# Mutating an antibody Fv against a molybdopterin synthase sulfur carrier subunit

A histidine, flanked by an asparagine and a glutamate, sits in a loop of this target, the molybdopterin synthase sulfur carrier subunit from Verrucomicrobiota. The binder was an antibody Fv. All structures and binding outcomes here were computed, and none came from an assay.

Target sequence: MQITILYFAQLAELAGKTEEQRHVDSSSVEQLYHSLKEDYTFPHSFDAIQVAINHELTPEGRPLQDGDTLTFLPPMTGG

Starting Fv: VH: QVQLKESGPGLVAPSQSLSITCTVSGFSLTSANVNWVRQPPGKGLEWLGMINLKGNTSYNSALKSRLSISKDNSKSQVFLKMNSLHTDDTARYYCARTPIIAADYWGQGTTLTVSS VL: DIQMTQSPASLSASVGETVTITCRASGNIRNVVAWYQQKQGKSPQLLVYYMATLADGVPSRFSGSGSGTQYSLKINSLQPEDFGSYYCQHSYETPYTFGGGTKLEIK

Computed backbone of the complex, before any changes:
Amino acid sequence: MQITILYFAQLAELAGKTEEQRHVDSSSVEQLYHSLKEDYTFPHSFDAIQVAINHELTPEGRPLQDGDTLTFLPPMTGG
Amino acid sequence: QVQLKESGPGLVAPSQSLSITCTVSGFSLTSANVNWVRQPPGKGLEWLGMINLKGNTSYNSALKSRLSISKDNSKSQVFLKMNSLHTDDTARYYCARTPIIAADYWGQGTTLTVSS
Amino acid sequence: DIQMTQSPASLSASVGETVTITCRASGNIRNVVAWYQQKQGKSPQLLVYYMATLADGVPSRFSGSGSGTQYSLKINSLQPEDFGSYYCQHSYETPYTFGGGTKLEIK
């Protein structure tokens, strides 16, 4: 499936970009975050970040769907 | 440059319906959410509702039964409809772009007066 | 629904003073708070979002702080252009409620 990823604050600095398109095989937001964390050396665990899907915070999460826009918000107290 | 502009009827009688159009330029309605906010004269801001980039809507709980938000992505237009108007609905009505979690661009607003 | 209780409702201050406006959320909003400035007769303008991030072009004399249910906007060294109304808003979950506003007037 095709996912748009928007990077916010510290994560945009670490990724070197504010937006990215990715093809993903899993609908798991957590698995996608772990892949991005590895690629860009993000310092935060998944539990420490907040997730927005289609510009709405989704604290309980949900499976990704094709064409979703995903935003990761880093913790403000650490940054 | 990002712009939003509200267009509405100005003056409407009680019990009638309001229809306001927000015309946007400089961004796609598939890349950001649009929020509707109103402000009665001399009073604070009241969130009315939102349409997300996928077309899903959410509304102010007290007004939900009277509100409808829709959009036409190809025309770059967002529509607010409110039924069963009261004089208390007299306000300035804004649309605003929300690309993440805050409204970064606002329209100039359009005034609605509900009066007999 | 999460309500935002903003205080004070009005505030008088002189140019050069430092002021603080507060918002209390009725539930944890996990820093998903924004602050807007509205000058008389104008549309609101975004100042701060995600608790402490300044919007583009906003002077560094504005700062946001807080956590959980308690949040503040601080304006250091007030300038003549800072007088107007200020609103907090959360966008943690719908409905995205505003605080009642603070009118900042020149003393």
């Amino acid at each position: 499936m095709q996912i748009t990823i928007l990077y916010f604050a510290q994560l945009a600095e670490l990724a070197g970009k504010t937006e990215e398109q990715r093809h993903v095989d899993s609908s798991s937001v957590e698995q996608l975050y772990h892949s991005l964390k590895e690629d860009y050396t993000f310092p935060h665990s998944f539990d420490a970040i907040q997730v927005a899907i289609n510009h709405e915070l989704t604290p309980e999460g949900r499976p990704l769907q094709d064409g979703d826009t995903l935003t990761f918000l880093p913790p403000m107290t650490g940054g | 440059q990002v712009q939003l502009k509200e267009s509405g009827p100005g003056l409407v009688a009680p019990s009638q319906s309001l229809s306001i159009t927000c015309t946007v330029s400089g961004f796609s309605l598939t890349s950001a959410n649009v929020n509707w906010v109103r402000q009665p004269p001399g009073k604070g801001l009241e969130w009315l509702g939102m349409i997300n980039l996928k077309g899903n809507t959410s509304y102010n709980s007290a007004l939900k039964s009277r509100l409808s938000i829709s959009k036409d992505n190809s025309k770059s237009q967002v529509f607010l409809k409110m039924n069963s108007l009261h004089t208390d609905d007299t306000a300035r009505y804004y649309c605003a772009r929300t690309p993440i979690i805050a409204a970064d661009y606002w329209g100039q607003g359009t005034t609605l007066t509900v009066s007999s | 629904d999460i309500q935002m209780t903003q205080s004070p409702a009005s505030l008088s201050a002189s140019v050069g003073e430092t002021v603080t406006i507060t918002c209390r959320a009725s539930g944890n909003i996990r820093n998903v708070v924004a602050w807007y400035q509205q000058k008389q007769g104008k549309s609101p303008q975004l100042l701060v979002y995600y608790m402490a991030t300044l919007a583009d072009g906003v002077p560094s004399r504005f700062s946001g702080s807080g956590s959980g249910t308690q949040y503040s906007l601080k304006i250091n060294s007030l300038q003549p252009e800072d007088f107007g109304s200020y609103y907090c808003q959360h966008s943690y979950e719908t409905p995205y409620t505003f605080g009642g506003g603070t009118k900042l007037e020149i003393k």

Binder residues are tagged HC (heavy chain) or LC (light chain) and numbered sequentially along each chain, not by an antibody scheme. Each mutant was compared with the parent, meaning the best design up to that point. The starting Fv had no reliable docked position.

## 1. LC Tyr50 to Phe

Against the target, the mutant with LC Tyr50 to Phe was predicted to perform worse than the parent. The mutation removed a hydroxyl from CDR-L2, but neither design docked reliably, so contacts could not explain the loss.

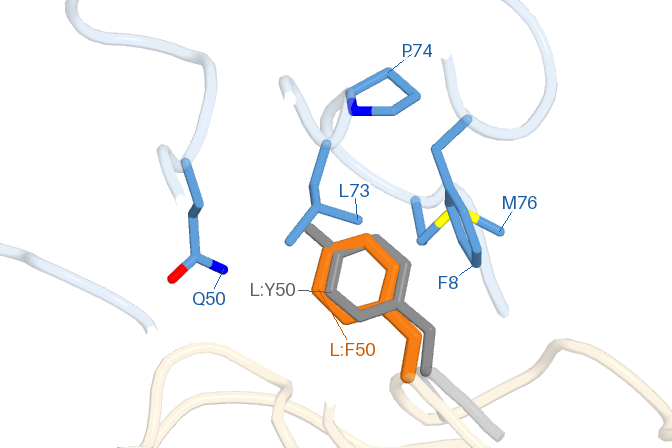
LC Tyr50 to Phe, with the old side chain gray, the new one orange, and target Phe8, Gln50, Leu73, Pro74 and Met76 blue. In every panel, a dashed line is a polar contact in that particular model; the discussion ignores those that don't recur across predictions.

## 2. HC Thr57 to Pro

With HC Thr57 to Pro, predicted affinity seemed higher than the parent's. The Fv now had a credible pose, although the proline itself made no consistent contact with the target. Proline restricts the backbone, so it may have helped indirectly by shaping CDR-H2. This mutant became the parent.

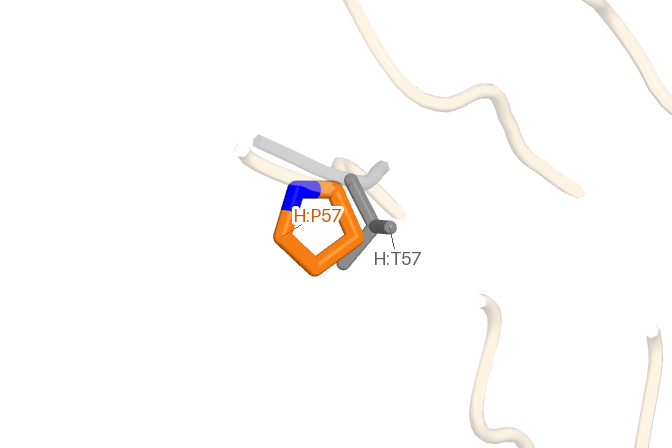
HC Thr57 to Pro, with no target residue near enough to draw.

## 3. HC Lys54 to Arg

When HC Lys54 to Arg was introduced, modelled binding weakened. The CDR-H2 lysine had rested against target Asn54 and hydrogen-bonded to the backbone of target Asp66. Arginine kept the charge, yet the pose became unreliable, perhaps because its broader tip fitted less well.

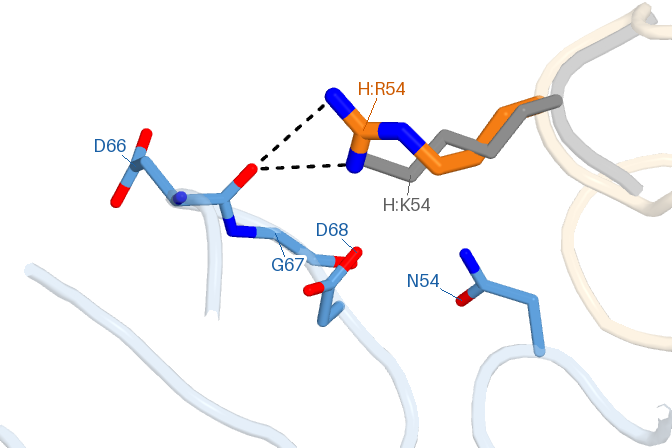
HC Lys54 to Arg beside target Asn54, Asp66, Gly67 and Asp68.

## 4. LC Arg30 to His, LC Tyr92 to Thr

With LC Arg30 to His and LC Tyr92 to Thr, the computed hold on the target loosened. The CDR-L1 arginine had lain against target Gln50 and hydrogen-bonded to it through the backbone, while the CDR-L3 tyrosine had covered target Leu57 and Pro59. Both replacements were shorter, and either could have cost the Fv its defined pose.

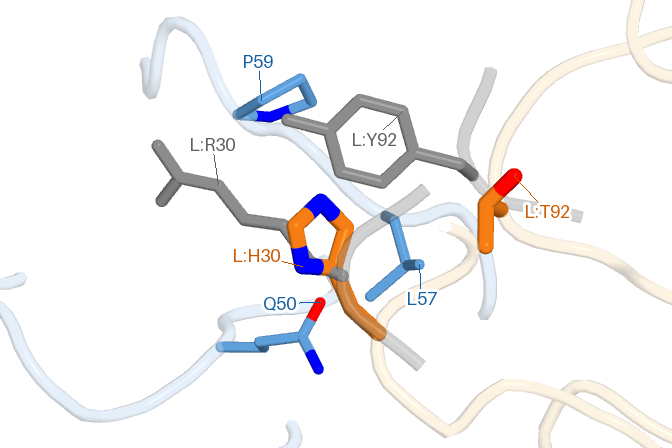
LC Arg30 to His and LC Tyr92 to Thr near target Gln50, Leu57 and Pro59.

## 5. LC Val32 to Tyr

The mutant with LC Val32 to Tyr probably bound worse, going by the prediction. The CDR-L1 valine had made a compact hydrophobic contact with target Leu57. The mutant had no dependable pose, suggesting too little room for a ring.

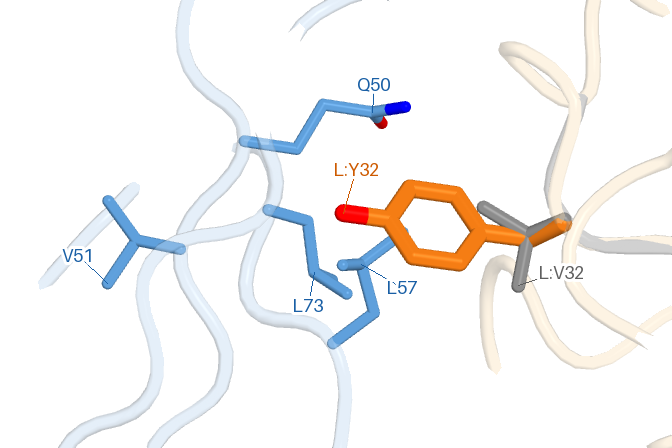
LC Val32 to Tyr, overlaid on the parent's pose, near target Gln50, Val51, Leu57 and Leu73.

## 6. HC Ile101 to Met, LC Tyr96 to Ile

Carrying HC Ile101 to Met and LC Tyr96 to Ile, the Fv was predicted to bind worse than the parent. The CDR-H3 isoleucine had only grazed target Leu73, and the CDR-L3 tyrosine had just reached target Glu56. Such light contacts did not explain why the mutant failed to dock convincingly.

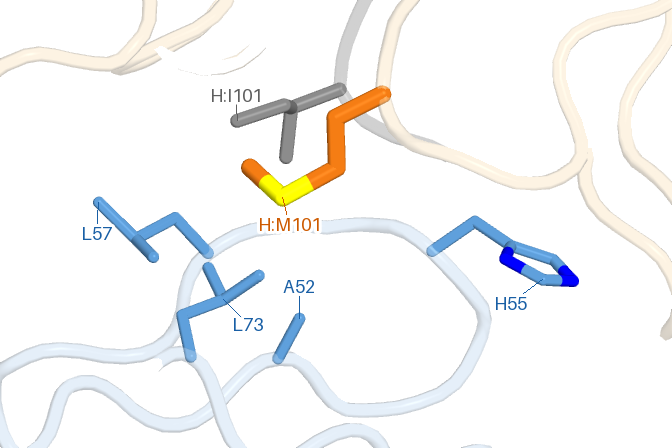
HC Ile101 to Met near target Ala52, His55, Leu57 and Leu73.

## 7. HC Ser31 to Tyr, LC Tyr96 to Phe

Against the target, the pairing of HC Ser31 to Tyr with LC Tyr96 to Phe performed worse than the parent in the model. The CDR-H1 serine had brushed target His55, and the tyrosine target Glu56. No trustworthy pose remained, and the effects of added bulk and a missing hydroxyl could not be separated.

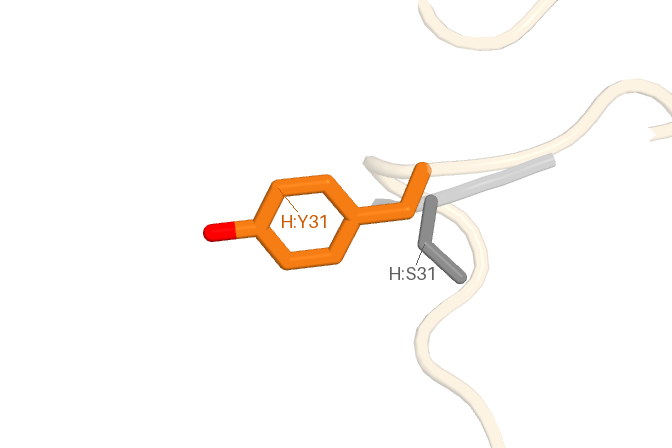
HC Ser31 to Tyr, with no target residue within drawing range.

## 8. HC Ile101 to Trp

With HC Ile101 to Trp, computed affinity appeared lower than the parent's. Rather than building on the faint contact with target Leu73, the mutant lost its defined pose. Together with the earlier methionine mutant, this hinted that the position suited a compact, branched side chain.

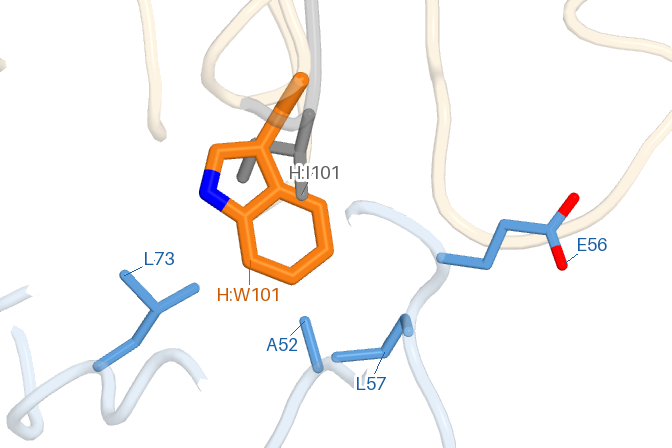
HC Ile101 to Trp near target Ala52, Glu56, Leu57 and Leu73.

## 9. LC Arg30 to Phe, LC Tyr50 to Leu

When LC Arg30 to Phe and LC Tyr50 to Leu went into the parent, predicted binding weakened. The tyrosine had nestled against target Phe8, Leu73 and Met76, with hydrogen bonds to target Gln50 and the Pro74 backbone. Leucine offered neither ring nor hydroxyl. The arginine against target Gln50 was replaced too, so the uncertain docking could not be pinned on one mutation.

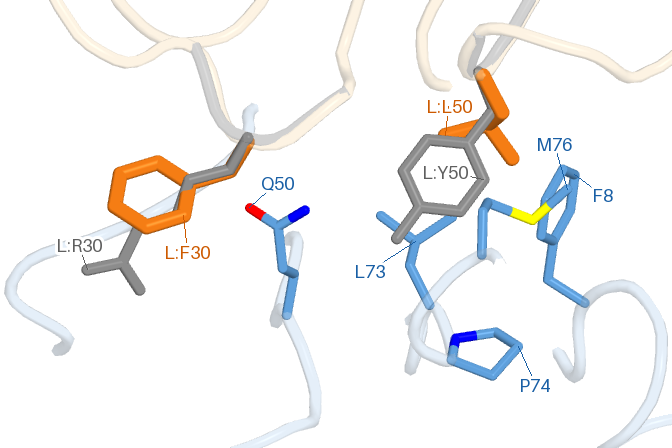
LC Tyr50 to Leu and LC Arg30 to Phe, overlaid on the parent's pose, with target Phe8, Gln50, Leu73, Pro74 and Met76.

## 10. HC Asn33 to Leu

With HC Asn33 to Leu, the modelled hold on the target was essentially unchanged. This CDR-H1 position swapped a hydrogen bond to the target Asn54 backbone for packing against target His55, and HC Lys54 lost its bond to the target Asp66 backbone. Gains and losses may have cancelled, and the parent stayed.

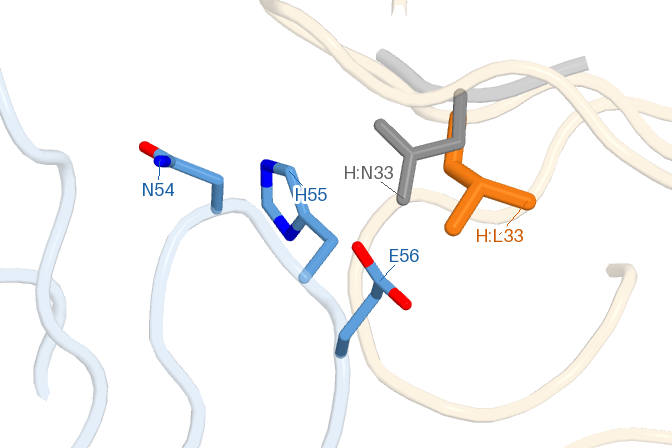
HC Asn33 to Leu beside target Asn54, His55 and Glu56.

## 11. HC Pro99 to Tyr, LC Asn31 to Ser

The mutant with HC Pro99 to Tyr and LC Asn31 to Ser probably bound far better, according to the prediction. The CDR-H3 proline had made a backbone hydrogen bond to target His55. Tyrosine instead packed against target Leu6 and His55, while HC Ile100 took over the backbone bond and met target Thr71, and HC Ile101 settled onto target Leu73.

In exchange, HC Leu53 left target His55, and HC Lys54 let go of target Asn54 and Asp66. The CDR-L1 mutation only gave up a glancing contact with target Met76. Better CDR-H3 packing looked the likelier cause, though neither mutation was tested alone. Both were carried forward.

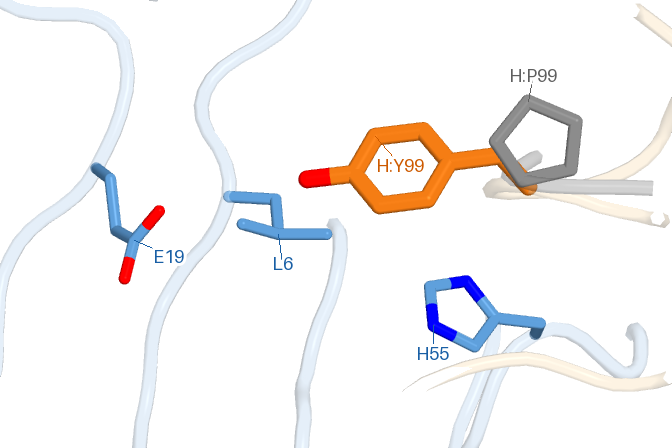
HC Pro99 to Tyr with target Leu6, Glu19 and His55.

## 12. HC Tyr99 to His, LC Tyr49 to Lys

Carrying HC Tyr99 to His and LC Tyr49 to Lys, the Fv was computed to bind far worse than the parent. Histidine still touched target Leu6 and His55, and the framework lysine still touched target Phe8, so the contacts did not account for the drop. Possibly a smaller, more polar ring and a charged chain suited those largely nonpolar surfaces poorly.

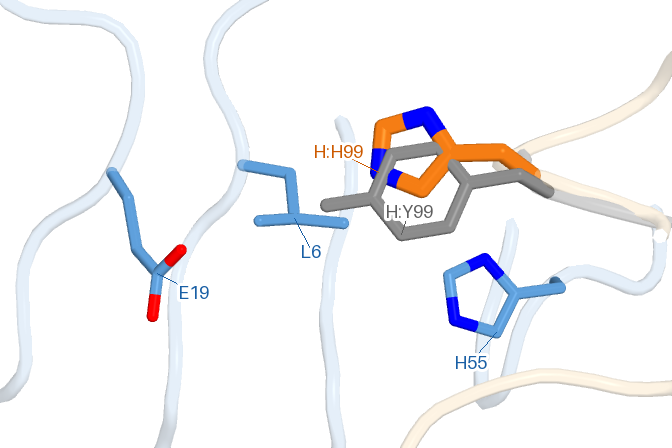
HC Tyr99 to His with target Leu6, Glu19 and His55.

## 13. HC Tyr99 to His, HC Ile100 to Thr

Against the target, HC Tyr99 to His combined with HC Ile100 to Thr was predicted to perform far worse than the parent. Histidine kept target His55 but lost Leu6. Threonine preserved the backbone bond to target His55 but no longer packed against Thr71. New contacts, from LC Tyr50 to target Pro74 and LC Ser65 to target Gly79, apparently could not offset the thinner CDR-H3 packing.

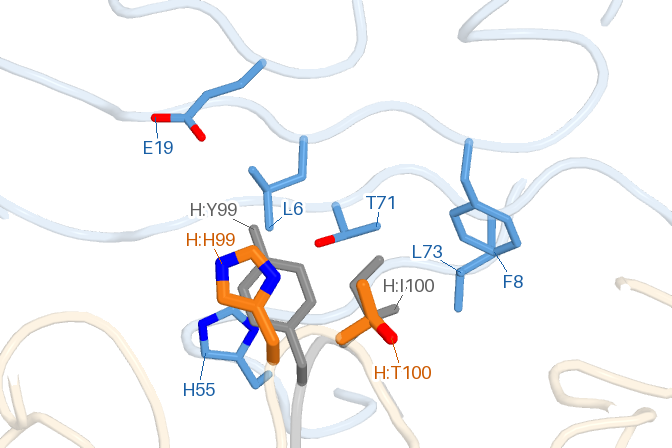
HC Ile100 to Thr and HC Tyr99 to His near target Leu6, Phe8, His55, Thr71 and Leu73.

## 14. HC Leu53 to Ser, LC Thr53 to Val

With HC Leu53 to Ser and LC Thr53 to Val, predicted affinity seemed about the same as the parent's. In CDR-H2, serine barely reached target Asn54, which leucine had leaned on. In CDR-L2, valine kept target Phe8 and added Met76. The changes may have balanced or simply mattered little, and neither was kept.

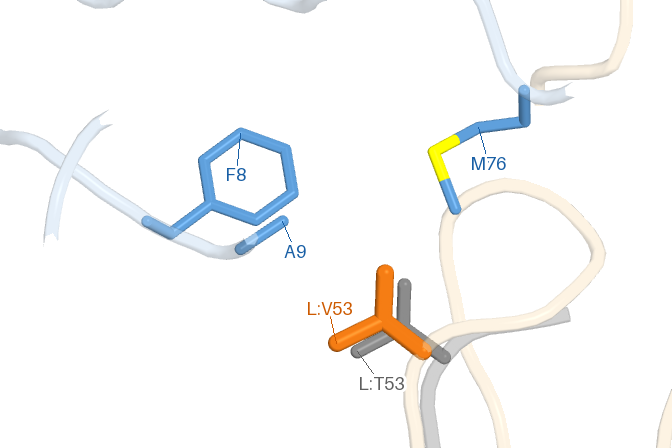
LC Thr53 to Val near target Phe8, Ala9 and Met76.

## 15. HC Tyr99 to Leu, LC Tyr50 to Val

When HC Tyr99 to Leu and LC Tyr50 to Val were introduced, modelled binding weakened greatly. Leucine lost steady contact with target Leu6 and His55. Valine kept target Phe8 and Leu73 but lost Met76, along with the tyrosine's hydrogen bonds to target Gln50 and the Leu73 and Pro74 backbone. HC Ile100 picked up target Phe8, and HC Ile101 target His55 and Glu56, but this extra aliphatic packing appeared to be no substitute for the tyrosines.

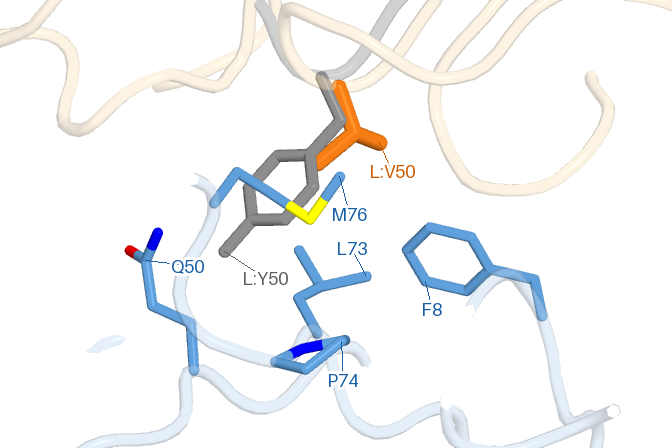
LC Tyr50 to Val with target Phe8, Gln50, Leu73, Pro74 and Met76.

## 16. HC Ala102 to Arg

With HC Ala102 to Arg, the predicted hold on the target hardly changed. Neither side chain engaged the target consistently, which probably explained why this CDR-H3 position tolerated a large, charged residue. HC Ile100 gained target Leu6 while LC Thr53 lost target Phe8, and the parent was retained.

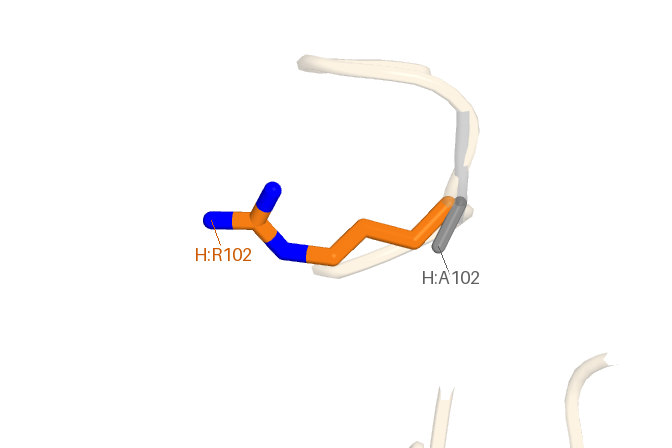
HC Ala102 to Arg, with no target residue close enough to show.

## 17. HC Ala32 to Leu, LC Glu93 to Arg

The mutant with HC Ala32 to Leu and LC Glu93 to Arg probably bound better, by the model's estimate. In CDR-H1, leucine packed against target His55, which alanine had scarcely reached. In CDR-L3, the glutamate had lacked a steady partner, whereas arginine formed a salt bridge with target Glu60. Either or both could have supplied the gain, and both were kept.

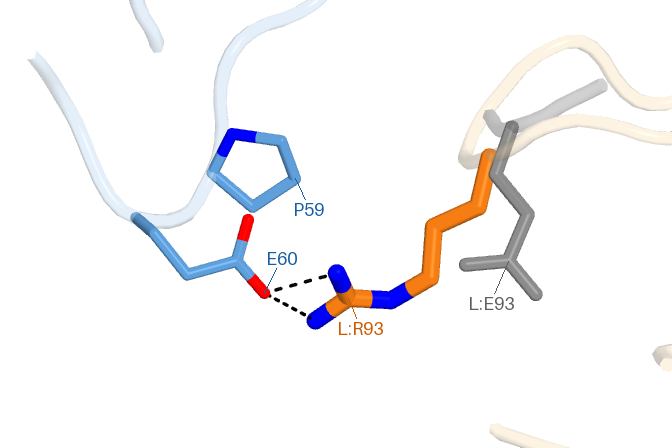
LC Glu93 to Arg beside target Pro59 and Glu60.

## The best design and what the target wants

Mutant 17 was the best overall, with a confidently modelled interface and far better predicted binding than the start. It carried HC Ala32 to Leu, HC Thr57 to Pro, HC Pro99 to Tyr, LC Asn31 to Ser and LC Glu93 to Arg.

Final Fv: VH: QVQLKESGPGLVAPSQSLSITCTVSGFSLTSLNVNWVRQPPGKGLEWLGMINLKGNPSYNSALKSRLSISKDNSKSQVFLKMNSLHTDDTARYYCARTYIIAADYWGQGTTLTVSS VL: DIQMTQSPASLSASVGETVTITCRASGNIRSVVAWYQQKQGKSPQLLVYYMATLADGVPSRFSGSGSGTQYSLKINSLQPEDFGSYYCQHSYRTPYTFGGGTKLEIK

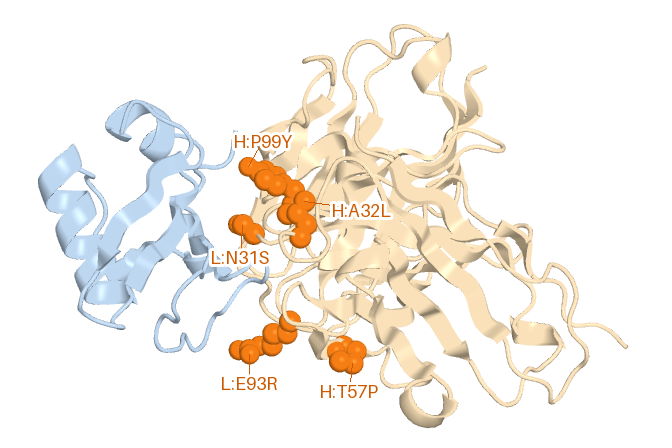
The whole final complex, with the target pale blue, the binder pale orange and side chains that differ from the start as orange spheres.

The predictions favored enclosing target His55 with a large aromatic at HC Tyr99, an aliphatic side chain at HC Leu32 and a backbone hydrogen bond from HC Ile100. The branched hydrophobes HC Ile100 and HC Ile101 covered target Thr71 and Leu73, while HC Asn33 and HC Asn52 hydrogen-bonded to the target Asn54 backbone and Glu56, respectively. Away from the contacts, proline was preferred to threonine at HC 57.

On the light chain, the models favored LC Tyr50, which combined packing against target Phe8, Leu73 and Met76 with hydrogen bonding, alongside LC Tyr49 on target Phe8. Target Leu57 suited the small LC Val32 and the aromatic LC Tyr92, target Gln50 paired with LC Arg30, and target Glu60 welcomed a positive charge at LC 93.

The predictions argued against big rings at LC 32 or HC 101, and against even a conservative swap of LC Tyr50. Every mutant that replaced HC Tyr99 was also predicted to bind far worse, though always with a second mutation present, so the models favored keeping both tyrosines.